The target is succinate dehydrogenase assembly factor 2 from Alphaproteobacteria, and the sequence shown may be one domain of it.

Target: MAEDLSRVQRLKYRAWRRGMRECDLVLGAFADVRLVGMSDAELDAFEALMEAPDDQLWTWILGTVEPDPEFAGPMLDQVIAFGREDLS

Starting antibody Fv, with VH and VL each numbered sequentially from its own first residue: VH: EVQLVESGGGLVQPGGSLRLSCAASGFTSHLVKTHWVRQAPGKGLEWVASIRPYPVETSYADSVKGRFTISADTSKNTAYLQMNSLRAEDTAVYYCARGSFELPDFGTMAYWGQGTLVTVSS VL: DIQMTQSPSSLSASVGDRVTITCRASQSDDDYFAWYQQKPGKAPKLLIYSASTLQSGVPSRFSGSRSGTDFTLTISSLQPEDFATYYCQQDDDDPFTFGQGTKVEIK

This is the structural model for those sequences.
Amino acid sequence: MAEDLSRVQRLKYRAWRRGMRECDLVLGAFADVRLVGMSDAELDAFEALMEAPDDQLWTWILGTVEPDPEFAGPMLDQVIAFGREDLS
Amino acid sequence: EVQLVESGGGLVQPGGSLRLSCAASGFTSHLVKTHWVRQAPGKGLEWVASIRPYPVETSYADSVKGRFTISADTSKNTAYLQMNSLRAEDTAVYYCARGSFELPDFGTMAYWGQGTLVTVSS
Amino acid sequence: DIQMTQSPSSLSASVGDRVTITCRASQSDDDYFAWYQQKPGKAPKLLIYSASTLQSGVPSRFSGSRSGTDFTLTISSLQPEDFATYYCQQDDDDPFTFGQGTKVEIK
Repeated sequence: MAEDLSRVQRLKYRAWRRGMRECDLVLGAFADVRLVGMSDAELDAFEALMEAPDDQLWTWILGTVEPDPEFAGPMLDQVIAFGREDLS
Repeated sequence: EVQLVESGGGLVQPGGSLRLSCAASGFTSHLVKTHWVRQAPGKGLEWVASIRPYPVETSYADSVKGRFTISADTSKNTAYLQMNSLRAEDTAVYYCARGSFELPDFGTMAYWGQGTLVTVSS
Repeated sequence: DIQMTQSPSSLSASVGDRVTITCRASQSDDDYFAWYQQKPGKAPKLLIYSASTLQSGVPSRFSGSRSGTDFTLTISSLQPEDFATYYCQQDDDDPFTFGQGTKVEIK
């Protein structure tokens, strides 16, 4: 569980307010379900992923473009799986 | 591969009720909308209702508001359309349709069932 | 609510013809617009989304474009399997309205 619930709430707000409707929905819903259970290292990875530009991030989530190595990794994989599978 | 199967259609008298089901299999996403679209005999397509399971959002065409209720059971990957106070003009083939991950919050209907016939007649 | 006016309501064409179907939205400032094909007795099939993006598995002879509030579906060289009814749809916000359809018939 994260050490600072205030951090989790701020990341949820940021995830929902990116400005691209597709990204807001996927990252926002992911954040709502997953962030509270994350370690600080996982929260760092999520925050880093959120620095990607929306138009590029969306192409990686769709799988139409190979992710920039800077952002590729387990956190992006989790976001993609969340959006494509179910709410669990 | 996504597959959708409607059920629950039939013959009903005006004022009656029916409940339609749309069972989905294959890729499923709680973020993607499910829609009901109907087509009266010899007529075009008419959007009826939509639901996004999470965050939950429902919407209805004016012609069915207050009479029809869309719902979903995500544990069964099934959407429902409860149709009350049915009228002759509700006679149609009812299709369920589902969006795609590429456009998760939009009304784009990438996958369609084969439809179930509802006939409202005296 | 956005009104969708589709034209023509029907057309006759021969195999190999270029076919153009137009849908006019009463208002629109974005590309959230889709085209569907429906054959008799069958469910509709998505062809084009986001005004111009081809759905997976759809032949490249289908294309879509936008000019202002006018959205166009083009079939560059009509094939026998393309004789069907085509519907446009606004898919940005509810109501997700469809055009009234264009029936493409063999000449």

Structures here are computed, and so is every verdict on whether a replacement strengthens, weakens or maintains binding; nothing has been measured, and whether any of these designs really binds is unknown.

### Variant 1: VH Phe106Leu

Phe106 sits in CDR-H3 of VH, where its ring packs against Arg21 and Glu22 of the target. The replacement, Phe106Leu, keeps a hydrophobic side chain but removes the aromatic ring.

Predicted affinity is essentially unchanged, so the working design keeps Phe106. The model does not place the variant reliably enough to read Leu106's contacts, and nothing in the structure explains why losing the ring costs so little here.

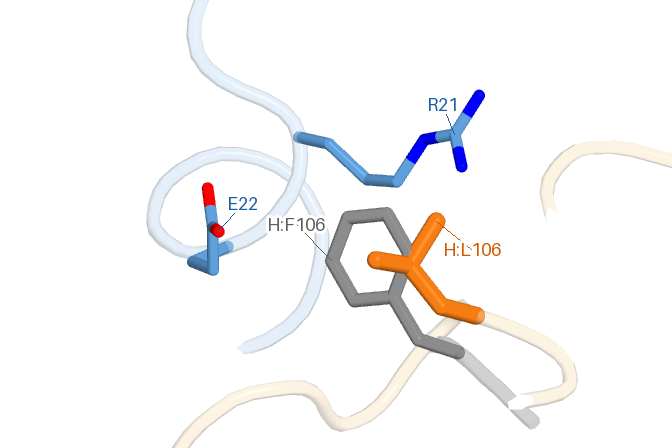
VH Phe106Leu near target residues Arg21 and Glu22, with the old side chain in gray, the new one in orange and the target's residues in blue. Here and below, any dashes link polar atoms that lie close in one sampled model; the text follows the consensus of the predictions, so the two can differ.

### Variant 2: VH Ser29Asp, VH Leu31Arg and VL Asp92Tyr

Three replacements come together. In CDR-H1 of VH, Ser29 hydrogen-bonds through its side chain to the backbone of target Gly83, and Leu31 packs on target Leu25 and Val26. In CDR-L3 of VL, Asp92 forms a salt bridge with target Arg21 and also a hydrogen bond to it through its own backbone. The variant carries Asp29, Arg31 and Tyr92 instead.

This combination is predicted to destabilize the complex, and none of it is kept. The new contacts cannot be read with confidence. One plausible factor is the charged Arg31 replacing a hydrophobic residue beside Leu25 and Val26, but the three effects cannot be separated here.

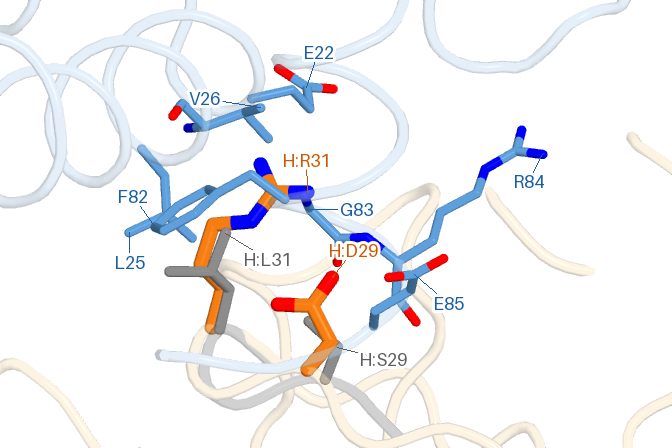
VH Leu31Arg and Ser29Asp, laid onto the earlier design's pose, near target residues Leu25, Val26, Gly83 and Arg84.

### Variant 3: VH Lys33Pro

Lys33 also belongs to CDR-H1 of VH, but it makes no steady contact with the target. Lys33Pro exchanges a long, positively charged side chain for a compact, uncharged one.

Predicted affinity is lower, and Lys33 stays. Since the old residue touches nothing on the target and the new one is not placed reliably, the contacts do not explain the loss. It is a reminder that a residue without a visible contact is not automatically free to change.

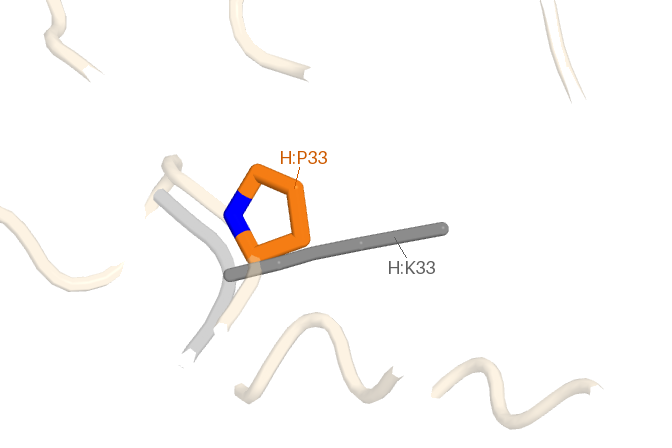
VH Lys33Pro in CDR-H1, with no target residue close enough to be drawn.

### Variant 4: VH Asp105Val

Asp105 lies in CDR-H3 of VH. It pairs with target Arg21 through a salt bridge, and its backbone hydrogen-bonds to the same arginine. Asp105Val removes the negative charge and puts a small hydrophobic side chain in its place.

The replacement is predicted to stabilize the complex, and Val105 joins the working design. Val105 now packs on Arg21, while a second salt bridge to that arginine, from VL Asp93, disappears. The visible contacts therefore do not account for the gain: the design loses charge pairs and still improves.

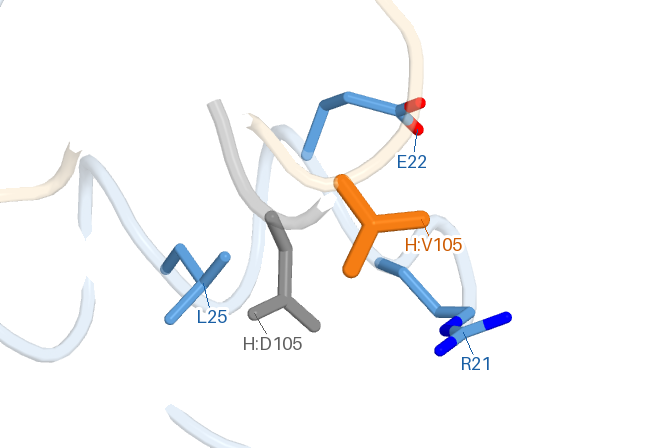
VH Asp105Val near target residues Arg21, Glu22 and Leu25.

### Variant 5: VH Tyr54Arg and VL Tyr32Leu

Tyr54, in CDR-H2 of VH, packs its ring on target Ala29 and Val33. Tyr32, in CDR-L1 of VL, packs on target Arg21. This variant replaces the first with arginine and the second with leucine, so both aromatic rings go at once.

Predicted affinity is much lower, and both tyrosines remain. No dependable contacts can be read for either new residue. A charged arginine is probably a poor match for the hydrophobic surface of Ala29 and Val33, though the share belonging to Tyr32Leu is unknown.

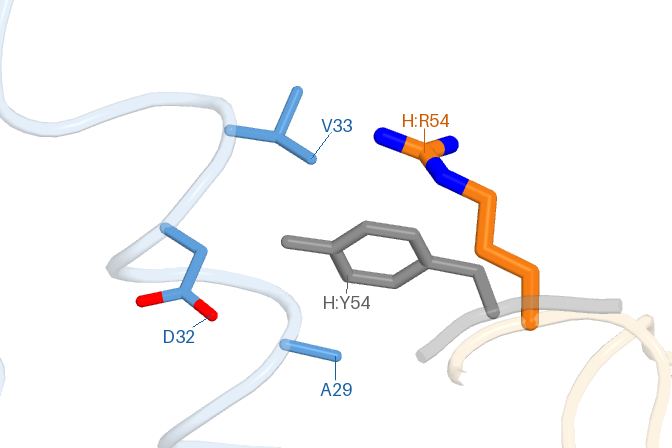
VH Tyr54Arg near target residues Ala29, Asp32 and Val33.

### Variant 6: VH Leu31Gly

Leu31 of VH still packs on target Leu25 and Val26 in the working design. Leu31Gly is a single replacement that takes the side chain away altogether.

It is predicted to destabilize the complex strongly, so Leu31 is retained. The variant's own contacts are uncertain, but glycine has no side chain with which to cover Leu25 and Val26, and that missing hydrophobic contact is the likely reason.

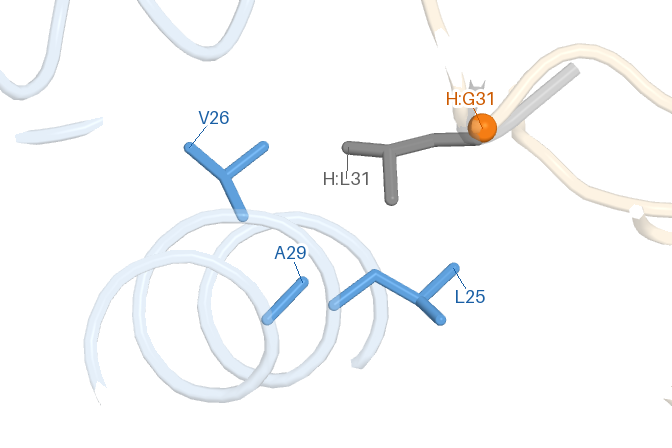
VH Leu31Gly, laid onto the earlier design's pose, near target residues Leu25, Val26 and Ala29.

### Variant 7: VH Leu31Arg

The same CDR-H1 position is now tested with a large side chain. Leu31Arg, seen earlier as part of a triple replacement, stands alone here, exchanging the leucine on Leu25 and Val26 for a long, positively charged residue.

Predicted affinity again falls sharply, and Leu31 stays. Where Arg31 settles is unclear. Arginine offers plenty of bulk, so size alone does not seem to be enough; its charge is likely ill suited to this hydrophobic spot.

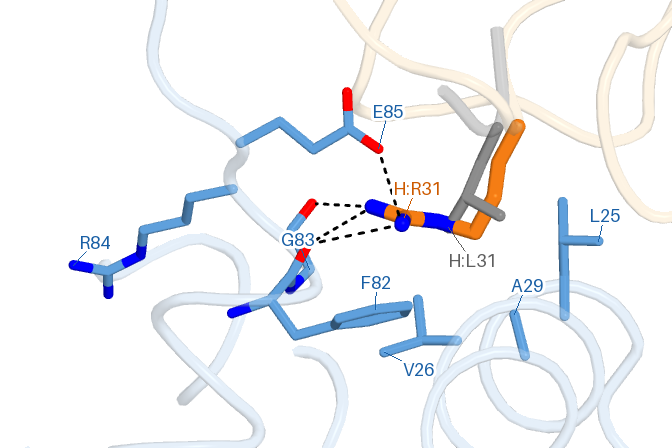
VH Leu31Arg near target residues Leu25, Val26, Ala29 and Arg84.

### Variant 8: VH Val105Gly

Val105 of VH, carried in the working design, packs on target Arg21. Val105Gly strips this CDR-H3 position of its side chain.

The variant is predicted to bind about as well as its parent, and Val105 is kept. Gly105 makes only marginal contact with target Leu25, while the backbone of VH His30 gains a hydrogen bond with the backbone of target Glu85. Valine's side chain thus appears to contribute little, which suggests that the earlier benefit came more from removing aspartate than from adding valine.

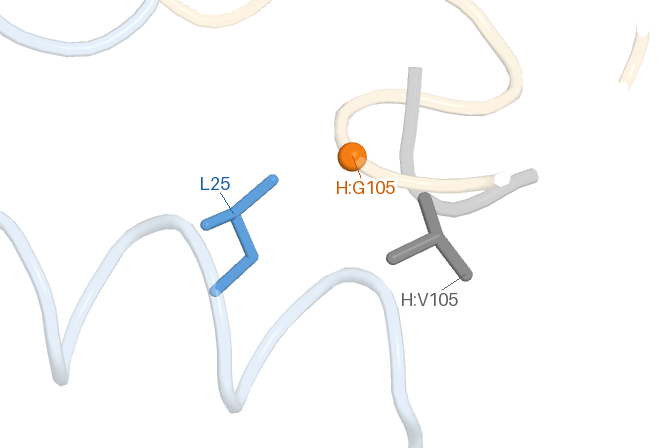
VH Val105Gly near target residue Leu25, with the old binder laid onto the new pose.

### Variant 9: VH Pro53Arg, VH Glu102Asp and VH Val105Asn

Three VH positions change together. Pro53, in CDR-H2, has no steady target contact. Glu102, in CDR-H3, only grazes target Leu62, and Val105 packs on Arg21. Their replacements are arginine, the shorter acid aspartate, and the polar but uncharged asparagine.

The set is predicted to stabilize the complex, and all three replacements enter the working design. Arg53 forms a salt bridge with target Asp86. Asn105 keeps its packing on Arg21 and adds a backbone hydrogen bond to Glu22, while Asp102 has only slight contact with Leu62 and Arg84. The new opposite-charge pair at Asp86 may help, but no single replacement can claim the gain.

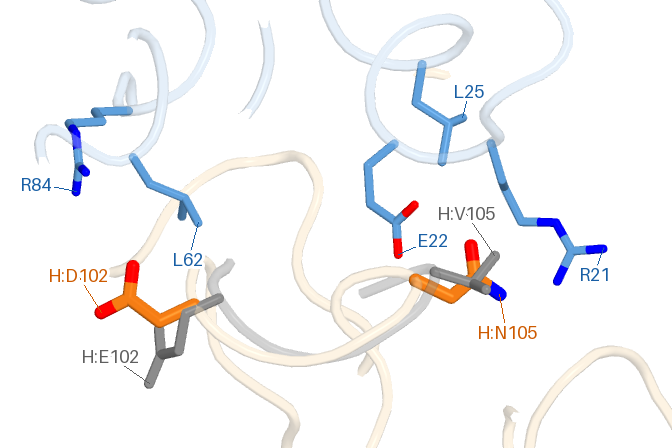
VH Val105Asn and Glu102Asp near target residues Arg21, Glu22, Leu62 and Arg84.

### Variant 10: VH Phe106Leu

Phe106Leu returns in a changed setting. In the current working design, Phe106 of VH packs on target Glu22, Leu25 and Trp58, a broader contact than it had at the start.

This time predicted affinity is lower, and Phe106 remains. Leu106 still packs on Glu22 and Trp58 but no longer on Leu25. Several contacts elsewhere shift too, with some gained and others lost. The smaller, non-aromatic side chain probably fills this site less well now that the phenylalanine is more fully engaged.

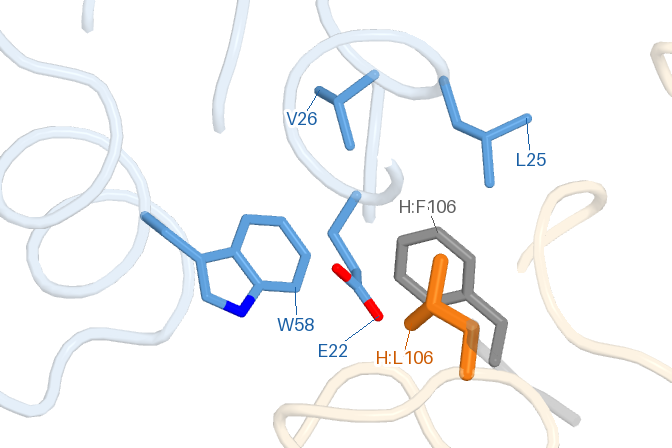
VH Phe106Leu near target residues Glu22, Leu25 and Trp58.

### Variant 11: VH Leu31Glu

In the working design, Leu31 of VH packs on target Leu25, Val26 and Gly83. Leu31Glu introduces a negatively charged side chain at this position.

The complex is predicted to be strongly destabilized, and the leucine is kept. Glu31's contacts cannot be read with confidence. With glycine, arginine and glutamate all faring badly when tested alone, the likely common factor is the loss of a hydrophobic side chain over Leu25 and Val26.

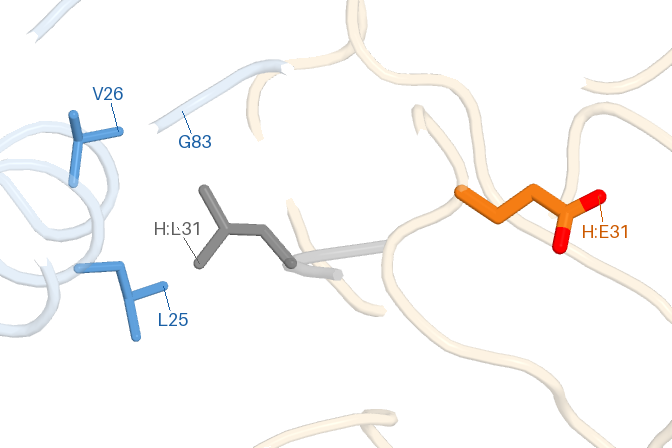
VH Leu31Glu, laid onto the earlier design's pose, near target residues Leu25, Val26 and Gly83.

### Variant 12: VH Tyr54Phe and VL Pro95Leu

Tyr54 of VH packs on target Ala29, Val33 and Leu87. Pro95, in CDR-L3 of VL, has no steady target contact. Tyr54Phe keeps the ring and drops its hydroxyl; Pro95Leu is made alongside it.

Predicted affinity is higher, and the working design takes both replacements. Phe54 packs on Val33 and Leu87, while Leu95 still makes no steady contact. In VL, the salt bridge to target Arg21 passes from Asp92 to Asp91. A less polar ring may suit the hydrophobic Val33 and Leu87, but the contribution of Pro95Leu remains unresolved.

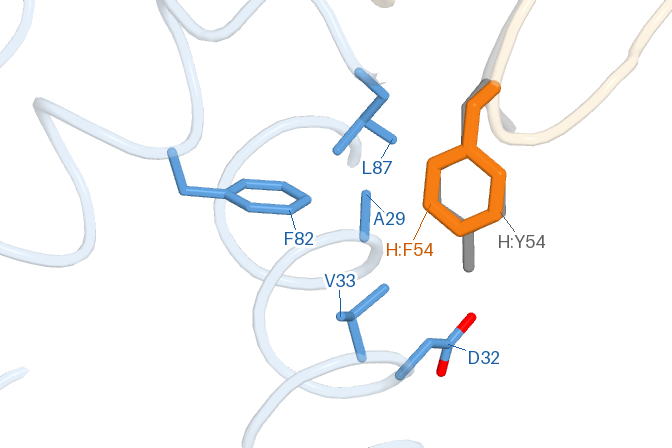
VH Tyr54Phe near target residues Ala29, Val33 and Leu87.

### Variant 13: VL Asp94Asn

Asp94, in CDR-L3 of VL, forms a salt bridge with target Arg21. Asp94Asn keeps a side chain of similar size but removes its negative charge.

Predicted affinity holds steady, and Asp94 is retained. Asn94 has only faint contact with Arg21. Other acidic residues in VL may be enough to satisfy this arginine, making one lost charge tolerable.

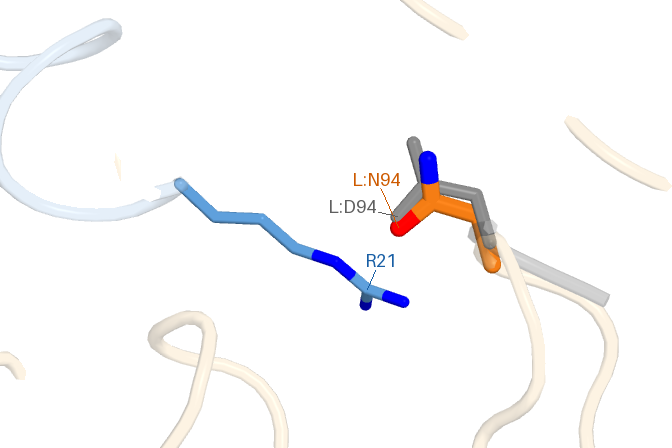
VL Asp94Asn near target residue Arg21.

### Variant 14: VH Phe27Arg

Phe27, at the start of CDR-H1 in VH, packs on target Asp86. Phe27Arg replaces an uncharged aromatic ring with a long, positively charged side chain.

The replacement is predicted to stabilize the complex, and Arg27 joins the working design. It still packs on Asp86 and now forms a salt bridge with it. This opposite-charge pairing is the likely source of the gain, even though Leu31 and Phe101 of VH both lose packing on Val26.

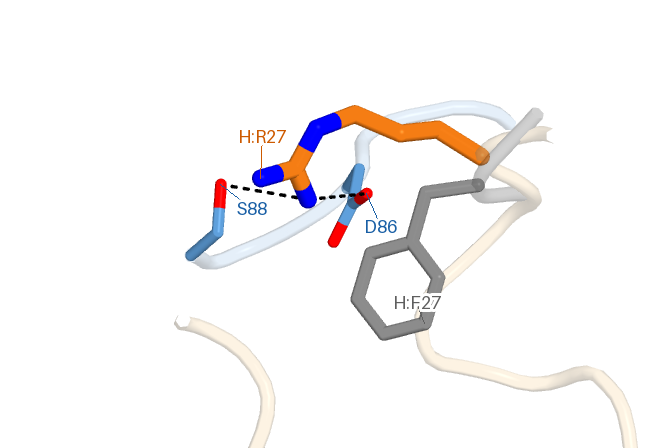
VH Phe27Arg near target residues Asp86 and Ser88.

### Variant 15: VH Asn105Val, VH Met109Phe and VL Asp94Asn

Asn105 of VH hydrogen-bonds through its backbone to target Glu22. Met109, also in CDR-H3, has no steady target contact, and VL Asp94 touches Arg21 only lightly. The variant changes them to valine, phenylalanine and asparagine.

Together they are predicted to destabilize the complex, and none is adopted. Val105 has only a weak contact with Glu22, the Arg27 salt bridge to Asp86 is gone, and Phe101 no longer packs on Leu62. Leu31 regains packing on Leu25 and Val26, yet this does not rescue the result. The lost charge pair may matter, but blame cannot be divided among the three replacements.

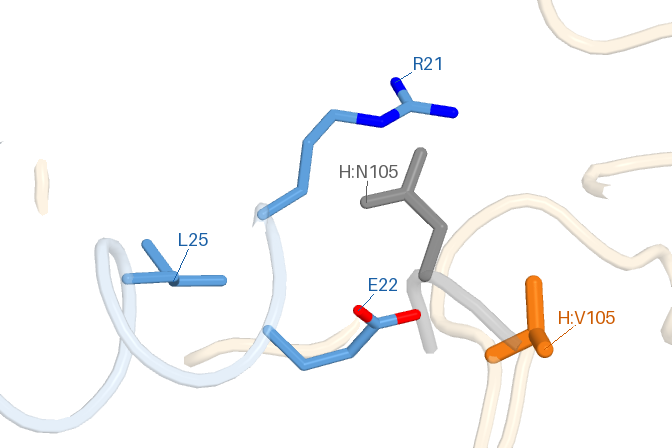
VH Asn105Val near target residues Arg21, Glu22 and Leu25.

### Variant 16: VH Asn105Val and VH Phe106Leu

Two neighbours in CDR-H3 change at once: Asn105, with its backbone hydrogen bond to target Glu22, and Phe106, which packs on Glu22, Leu25 and Trp58. They become valine and leucine.

Predicted affinity is lower, and both original residues stay. Leu106 packs on Glu22 and Trp58 and makes a backbone hydrogen bond to Glu22, while Val105 has little contact. Arg27 loses its salt bridge with Asp86 and lies near the like-charged Arg84, a plausible penalty. The pair does not reveal which replacement does more harm.

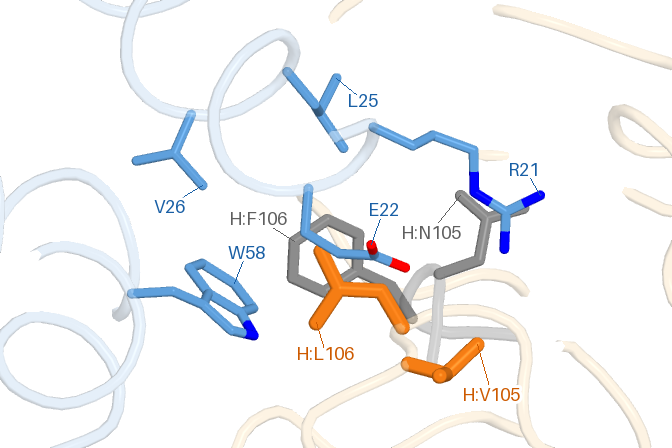
VH Phe106Leu and Asn105Val near target residues Glu22, Leu25 and Trp58.

### Variant 17: VH Asp102Tyr

Asp102 of VH, in CDR-H3, now forms a salt bridge with target Arg84. Asp102Tyr exchanges this small acid for a large, uncharged aromatic residue.

The variant is predicted to destabilize the complex, and Asp102 is kept. Tyr102 packs on Leu62, but the salt bridge is lost and Phe101 no longer packs on Trp58. The added aromatic contact probably does not repay the missing charge pair.

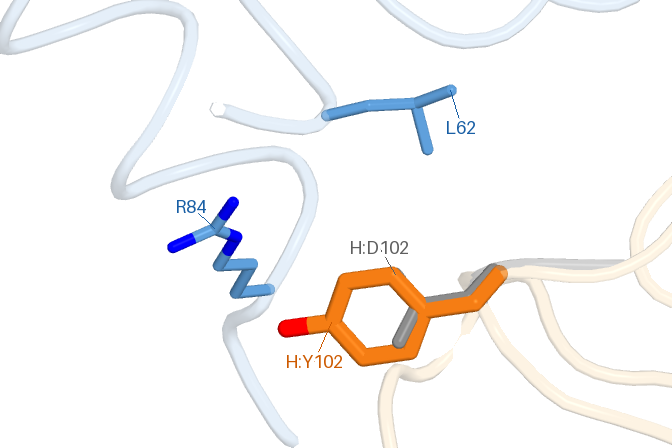
VH Asp102Tyr near target residues Leu62 and Arg84.

### The final design and what this target wants

The overall best is the working design carrying Phe27Arg, Pro53Arg, Tyr54Phe, Glu102Asp and Asp105Asn in VH, with Pro95Leu in VL. Its predicted affinity is far higher than the start's, although its modelled interface is only moderately confident.

Final design: VH: EVQLVESGGGLVQPGGSLRLSCAASGRTSHLVKTHWVRQAPGKGLEWVASIRRFPVETSYADSVKGRFTISADTSKNTAYLQMNSLRAEDTAVYYCARGSFDLPNFGTMAYWGQGTLVTVSS VL: DIQMTQSPSSLSASVGDRVTITCRASQSDDDYFAWYQQKPGKAPKLLIYSASTLQSGVPSRFSGSRSGTDFTLTISSLQPEDFATYYCQQDDDDLFTFGQGTKVEIK

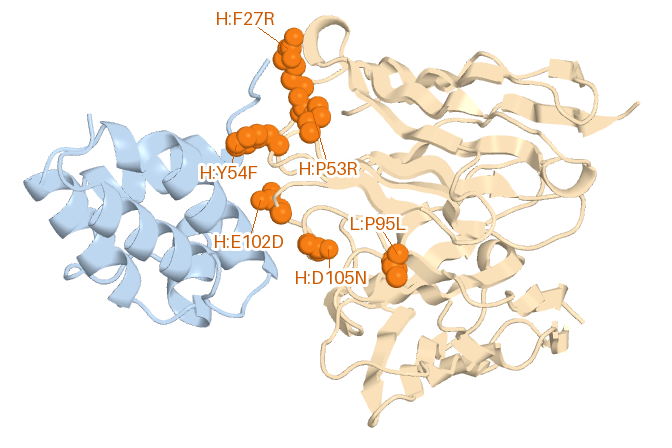
The whole final complex, with the target in pale blue, the binder in pale orange and the side chains that differ from the start shown as orange spheres.

The predictions favor a binder that covers the target's hydrophobic patch and matches the charges around it. VH position 31 gives the clearest lesson: keep leucine near Leu25 and Val26, and avoid glycine, arginine or glutamate. At VH 54, an aromatic ring facing Val33 and Leu87 looks favorable and arginine looks risky, though both tests included a VL change. Phe106 is worth keeping in the developed design, where it packs on Leu25 and Trp58, even though leucine was tolerated at the start.

Around the patch, target Asp86 favors positive charge. Arg27 has support from a single replacement; Arg53 makes a similar pairing but arrived with other changes. Target Arg84 favors a small acid at VH 102 over tyrosine. Target Arg21 is paired with acidic VL residues, yet removing the charge at VL 94 alone costs little.

VH 105 calls for more caution. Replacing aspartate with valine helps despite the lost salt bridge, and glycine then does about as well as valine. Asparagine is favored only tentatively, because its arrival and both returns to valine involved other replacements. Finally, Lys33 deserves care: it makes no steady target contact, yet proline there is predicted to weaken binding.